The target was a carrier domain-containing protein from Myxococcota, or possibly one domain of it.

Target sequence: MDRTKLLVFFHAEASEIAERDLGHATEDTLIADLGLDSLSVLELVGSLERELALELPTEALDGVETIGQLFDVIEARAPHARAS

Starting nanobody, numbered sequentially along the chain: QVQLVESGGGSVQAGGSLRLSCAASGSISSFRRMGWFRQAPGKEREGVAALSVLLGLTYYADSVKGRFTVSLDNAKNTVYLQMNSLKPEDTALYYCAAARRSSREVLDPSSYGYWGQGTQVTVSA

In silico complex, binder last:
Amino acid sequence: MDRTKLLVFFHAEASEIAERDLGHATEDTLIADLGLDSLSVLELVGSLERELALELPTEALDGVETIGQLFDVIEARAPHARAS
Amino acid sequence: QVQLVESGGGSVQAGGSLRLSCAASGSISSFRRMGWFRQAPGKEREGVAALSVLLGLTYYADSVKGRFTVSLDNAKNTVYLQMNSLKPEDTALYYCAAARRSSREVLDPSSYGYWGQGTQVTVSA
Repeated sequence: MDRTKLLVFFHAEASEIAERDLGHATEDTLIADLGLDSLSVLELVGSLERELALELPTEALDGVETIGQLFDVIEARAPHARAS
Repeated sequence: QVQLVESGGGSVQAGGSLRLSCAASGSISSFRRMGWFRQAPGKEREGVAALSVLLGLTYYADSVKGRFTVSLDNAKNTVYLQMNSLKPEDTALYYCAAARRSSREVLDPSSYGYWGQGTQVTVSA
């Protein structure tokens, strides 16, 4: 998985959902610092699930604080979706 | 309005290879997904392979994994399906499809709103 492309997608989706430019973000950025309310976070997770064609249930996201930690969860799930 | 045109179909003996092309008449940048579907006589249309236009992730039906490869050439607005180790069961009309929105159901025909006319692939024993 290309995490640079994933970060560009994440930032674009988060900015669109928030209806504002969220500024420059990195994998070290805390998701909580993006200023998204609970509904917007659910929308962002849903957008990621659709684009990546995988499930991100609440339990899988326990302990995720940074964008990079979210991408770690995604990569752990994505190899099974691509590998056969 | 973007049109999708498939080419590269034909007849081949089992074990052979074919490469299908799907040329888009305009920019594919507005699509989130593109993919290949097939329909054999008397069967429902089924997903074969798809890719994320933005992320380059690829998805395959279990029946074609390891034999088929989907790829994208953004500069040519063209999606390819390389089909190797072909079997008689692969005989079908193959369609290119595209979607402006992503869905978790990557290989479900209902997730796609843009369709080509299809190209026939016939694999003889």

All structures and outcomes described here were computed with a structural model and remain plausible predictions, unverified by measurement.

In the first trial, following Y59M in the binder's CDR2, the complex showed impaired predicted binding. The tyrosine had hydrogen-bonded to the backbone of target L52 and rested against target A53. Methionine offered neither a hydroxyl nor a ring, which may explain the loss, although the variant could not be placed reliably enough to read its contacts. The starting design remained the incumbent, the best design so far.

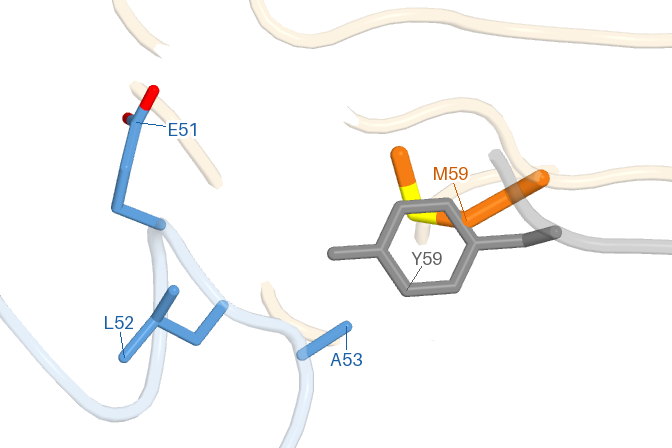
Binder Y59M near target E51, L52 and A53, with the old side chain in gray, the new one in orange and target residues in blue. Only one of the repeated predictions is pictured each time, with dashes for its possible hydrogen bonds; only those that persist from model to model count as bonds in the text.

The Y59L variant was predicted to be a far weaker binder than the incumbent. It too lacked a dependable bound structure. Leucine is hydrophobic but shorter than tyrosine and branched, so hydrophobicity alone seemed insufficient beside target L52 and A53.

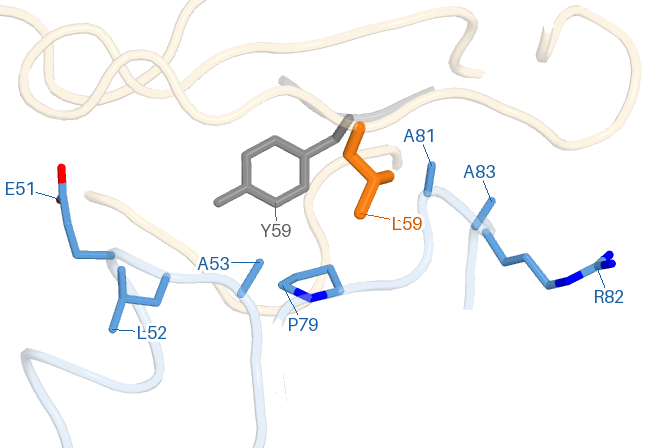
Binder Y59L with target E51, L52, A53, P79 and A81 to A83.

After Y59E, the modelled binder held the target far more loosely than the incumbent did. Its position on the target was again uncertain. A plausible reason was that glutamate gave up the aromatic surface and brought a charge, costly to strip of water, to a largely nonpolar spot.

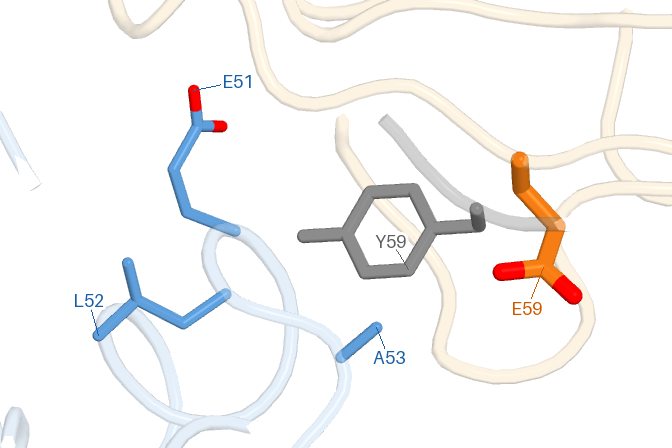
Binder Y59E beside target E51, L52 and A53.

The R101E mutation in CDR3 gave a predicted affinity gain. Binder R101 had lain close to the like charge of target R50, whereas the glutamate made no persistent contact with the target. The benefit therefore probably came from relieving repulsion, though binder Y59 also gained a contact with target P79. R101E was carried forward.

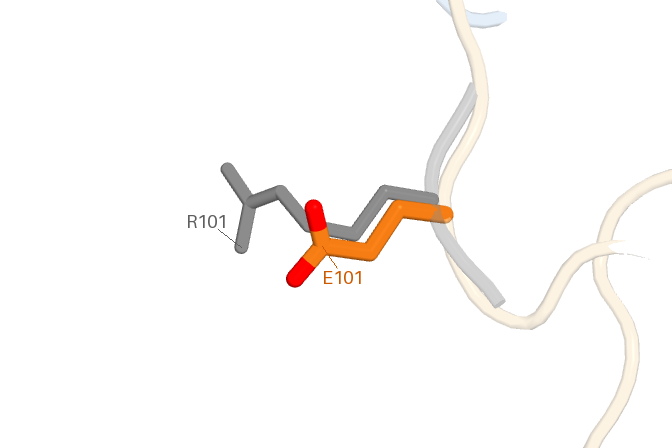
Binder R101E, with no target residue near enough to be drawn.

Introducing S102K into the new incumbent sharply lowered its predicted affinity. This CDR3 serine had nestled against target R50 and E51, hydrogen-bonding to the latter. No trustworthy placement emerged for the variant, but a long, positive side chain was presumably a poor fit for a close approach to R50.

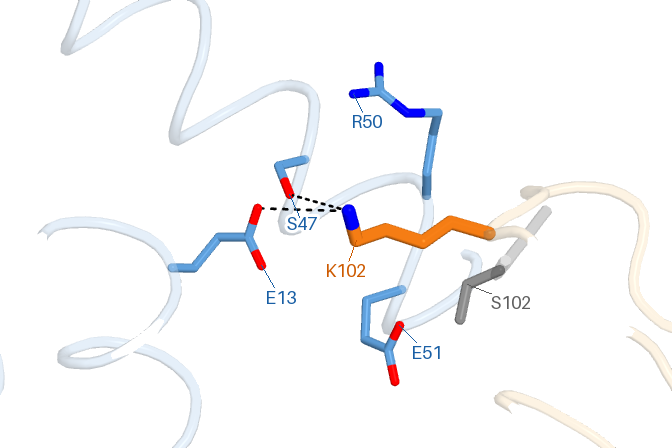
Binder S102K with target E13, S47, R50 and E51.

The R104L variant, also in CDR3, was predicted to preserve affinity. The arginine had lain against target E49 and R50 and formed a salt bridge with target E55. Leucine instead touched target E49, A53 and L54, while binder Y59 lost its contact with target P79. New nonpolar packing may have offset the lost interactions, and the incumbent was kept.

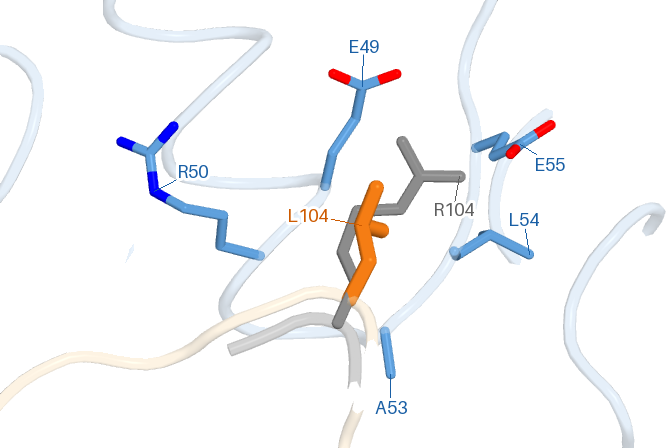
Binder R104L with target E49, R50, A53, L54 and E55.

Following L54I+Y59D in CDR2, the complex showed severely impaired predicted binding. Binder L54 had contacted target F9, and binder Y59 had engaged target L52, A53 and P79; the variant's contacts could not be established. The two mutations were not separated, although the earlier result with glutamate made an acid at position 59 a likely contributor.

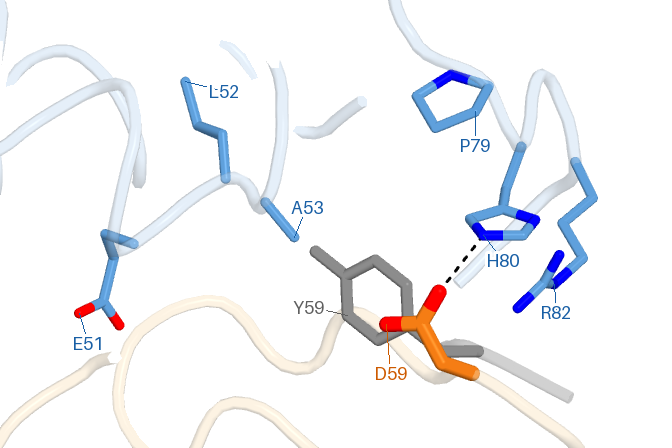
Binder Y59D with target E51, L52, A53, P79, H80 and R82.

The Y59W variant was computed to be a stronger binder than the incumbent. Tryptophan gave up the hydrogen bond to the target L52 backbone, kept the contact with target A53 and touched target H80 in place of P79. Binder L57 also settled against target L52. Taken with the earlier substitutions, this suggested that a broad aromatic face mattered more here than the hydroxyl. Y59W joined R101E in the incumbent.

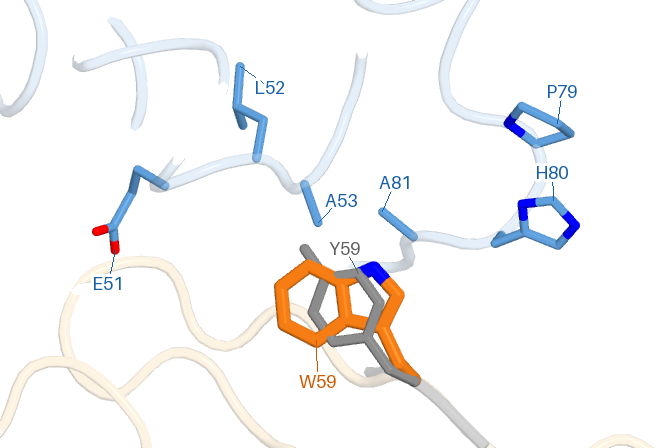
Binder Y59W with target E51 to A53 and P79 to A81.

After S102K was tried again on this background, the binder was predicted to hold the target far more loosely than the incumbent did. The lysine formed a salt bridge with target E13 and a hydrogen bond with target S47, but it lay near the positive target R50 and lacked the serine's hydrogen bond to target E51. Binder R32 also lost its own salt bridge to E13. The new interactions apparently did not repay what they displaced.

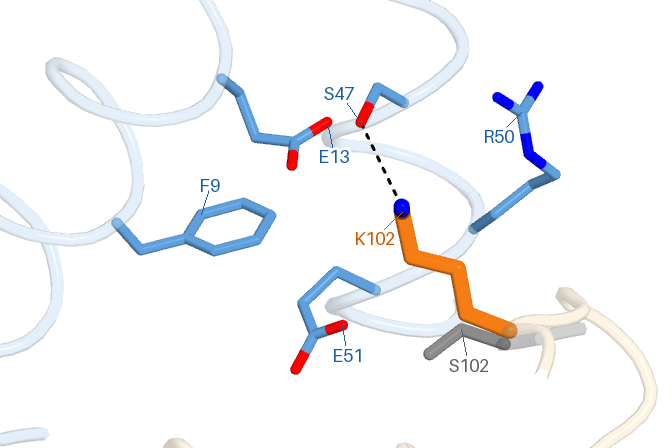
Binder S102K among target F9, E13, S47, R50 and E51.

The R33N mutation in CDR1 produced a large predicted affinity loss. Arginine had hydrogen-bonded to the backbone of target R50 and E51, near the end of a helix, where carbonyl groups often lie open to donors. Asparagine, probably too short to reach them, made no lasting contact. Contacts gained by binder W59, K65 and V106, with target L52, A53 and H80 respectively, did not compensate.

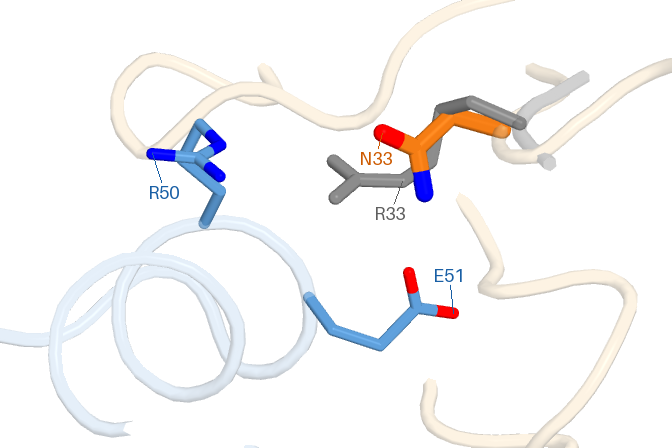
Binder R33N beside target R50 and E51.

Introducing L54A+R104K into the binder raised its predicted affinity. Alanine still touched target F9, as leucine had. Binder R104, which in this incumbent lay against target E49 and A53, gave way to a lysine that met target E49 and E55 and formed salt bridges with both. Binder W59 exchanged target H80 for L52, and binder R32 lost its salt bridge to target E51. The new charge pairing was an attractive explanation, but neither mutation was tested alone. Both were carried forward.

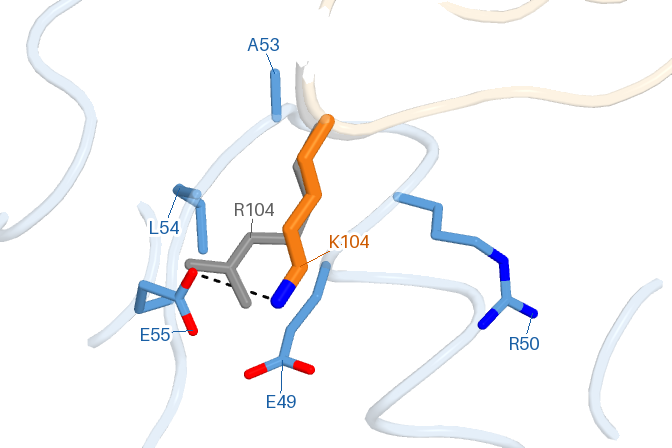
Binder R104K with target E49, R50, A53, L54 and E55.

The L57I+W59I variant was a far weaker predicted binder than the incumbent. Binder position 57 kept its contact with target M1 but lost target L52, and position 59 left target L52 and A53 for P79. Both CDR2 side chains had thus withdrawn from L52, which probably weakened the hydrophobic part of the interface, though their separate shares were unknown.

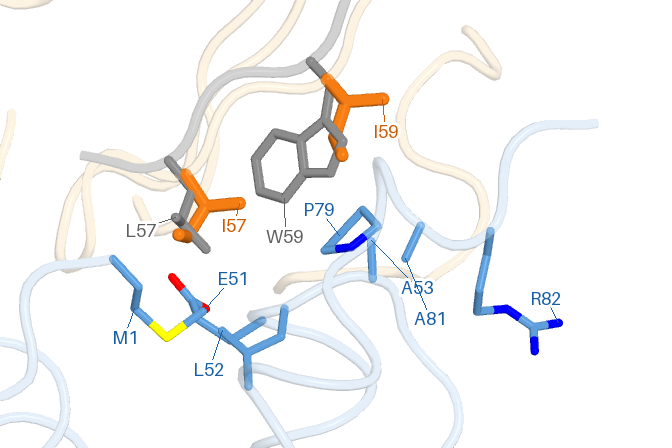
Binder L57I+W59I with target M1, E51 to A53, P79, A81 and R82.

After L55V+S103H, the modelled binder gripped the target more loosely than the incumbent did. Binder L55 in CDR2 had spanned target K5, L6, F9, E51 and L52, whereas the shorter valine reached only F9 and L52. Position 103 in CDR3 merely grazed target R50 with either side chain. Binder R32 regained its salt bridge to target E51, and binder K104 lost its packing against target E55. The shortened reach at position 55 seemed the likelier cause, but it was not isolated.

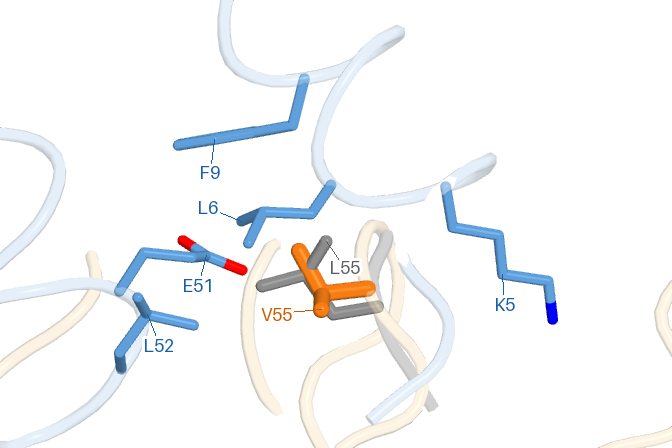
Binder L55V with target K5, L6, F9, E51 and L52.

The V106P mutation in CDR3 left predicted affinity about level with the incumbent's. Valine had only brushed target A53, and proline lay more fully against it. The added contact apparently counted for little, and the mutation was not retained.

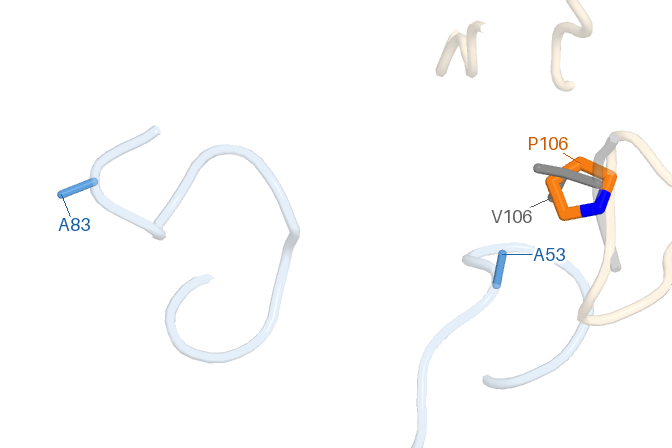
Binder V106P near target A53 and A83.

Introducing D108E into the binder's CDR3 roughly maintained its computed affinity. Neither acid was in regular contact with the target, consistent with a conservative change outside the interface. Binder W59 lost its contact with target L52 at no evident cost, and the incumbent stood.

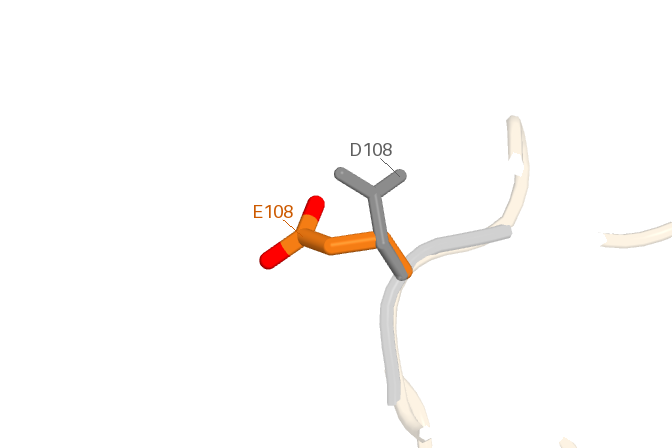
Binder D108E, with no target residue within drawing range.

The reversion W59Y was predicted to be affinity-lowering. Tyrosine restored the hydrogen bond to the target L52 backbone and stayed against target A53, but neither it nor binder L57 retained the packing against L52. This reinforced the inference that the packing afforded by tryptophan was worth more than the hydrogen bond.

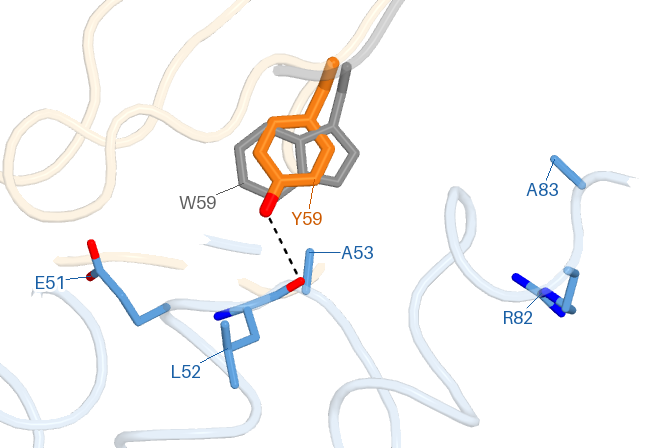
Binder W59Y with target E51, L52, A53, R82 and A83.

Following A54I in the binder, the complex showed impaired predicted binding. Both side chains touched target F9, and binder R32 even recovered its salt bridge to target E51, so the contacts did not explain the loss. A bulkier side chain branching next to the backbone may simply have fitted less comfortably.

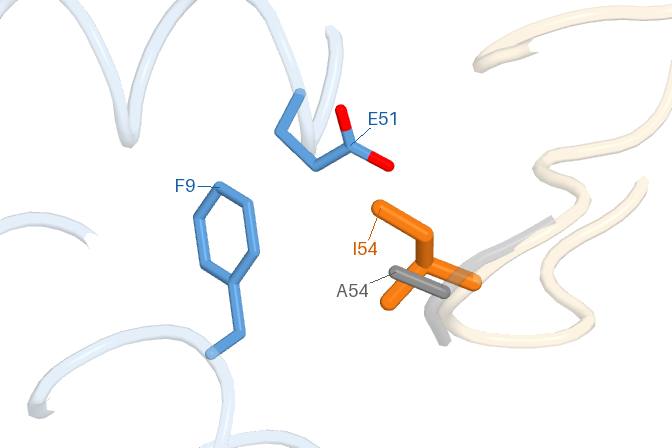
Binder A54I beside target F9 and E51.

The S102R variant was expected to be a far weaker binder than the incumbent. In place of the serine's hydrogen bond to target E51, arginine formed salt bridges with target E13 and E51 and a hydrogen bond with target S47. However, it brought positive charge close to target R50, and binder L55 lost its contact with target L52. As with lysine, bulk and repulsion seemed to outweigh the added polar interactions.

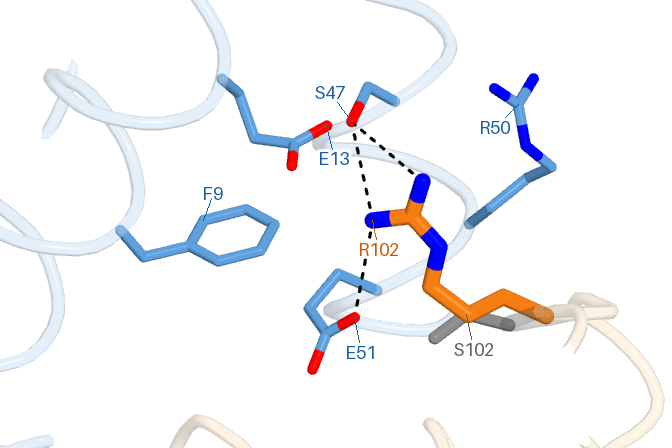
Binder S102R among target F9, E13, S47, R50 and E51.

The best design overall was L54A+Y59W+R101E+R104K. It was predicted to bind far better than the starting nanobody, and its interface was modelled with confidence.

Final sequence: QVQLVESGGGSVQAGGSLRLSCAASGSISSFRRMGWFRQAPGKEREGVAALSVALGLTWYADSVKGRFTVSLDNAKNTVYLQMNSLKPEDTALYYCAAARESSKEVLDPSSYGYWGQGTQVTVSA

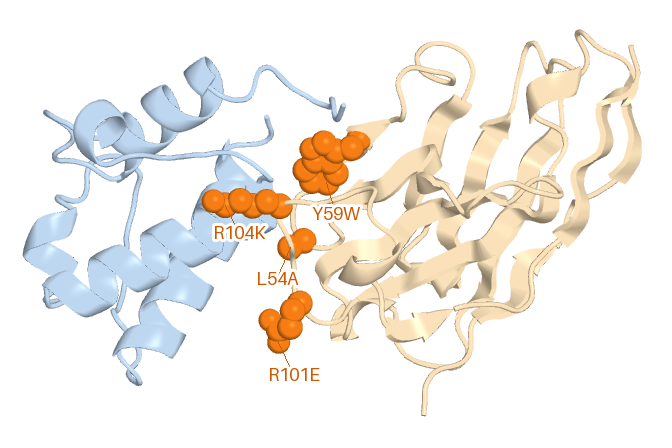
The whole final complex, with the target in pale blue, the binder in pale orange and the side chains of L54A+Y59W+R101E+R104K as orange spheres.

Taken together, the predictions favored a binder that covered the hydrophobic surface around target F9, L52 and A53 with CDR2. Binder position 59 called for a large aromatic residue, tryptophan ahead of tyrosine. Leucines at binder positions 55 and 57 extended the packing toward the target's N-terminus and appeared worth keeping, although each was replaced only alongside another mutation. At binder position 54, alanine sufficed against target F9 and fared better than isoleucine.

Around this surface, the predictions favored well-placed polar groups on the binder: a long donor, R33, reaching the backbone of target R50 and E51, and a small one, S102, bonding to E51. Binder K104 paired with target E49 and E55, though the tolerance of leucine suggested that charge was not essential there. Binder R32 and S52 engaged target E13 and E51 respectively, but were never varied. The features to avoid in the binder were aliphatic or acidic residues at position 59, a shortened side chain at position 33, and long, positive side chains at positions 101 and 102, next to target R50, even when they added salt bridges.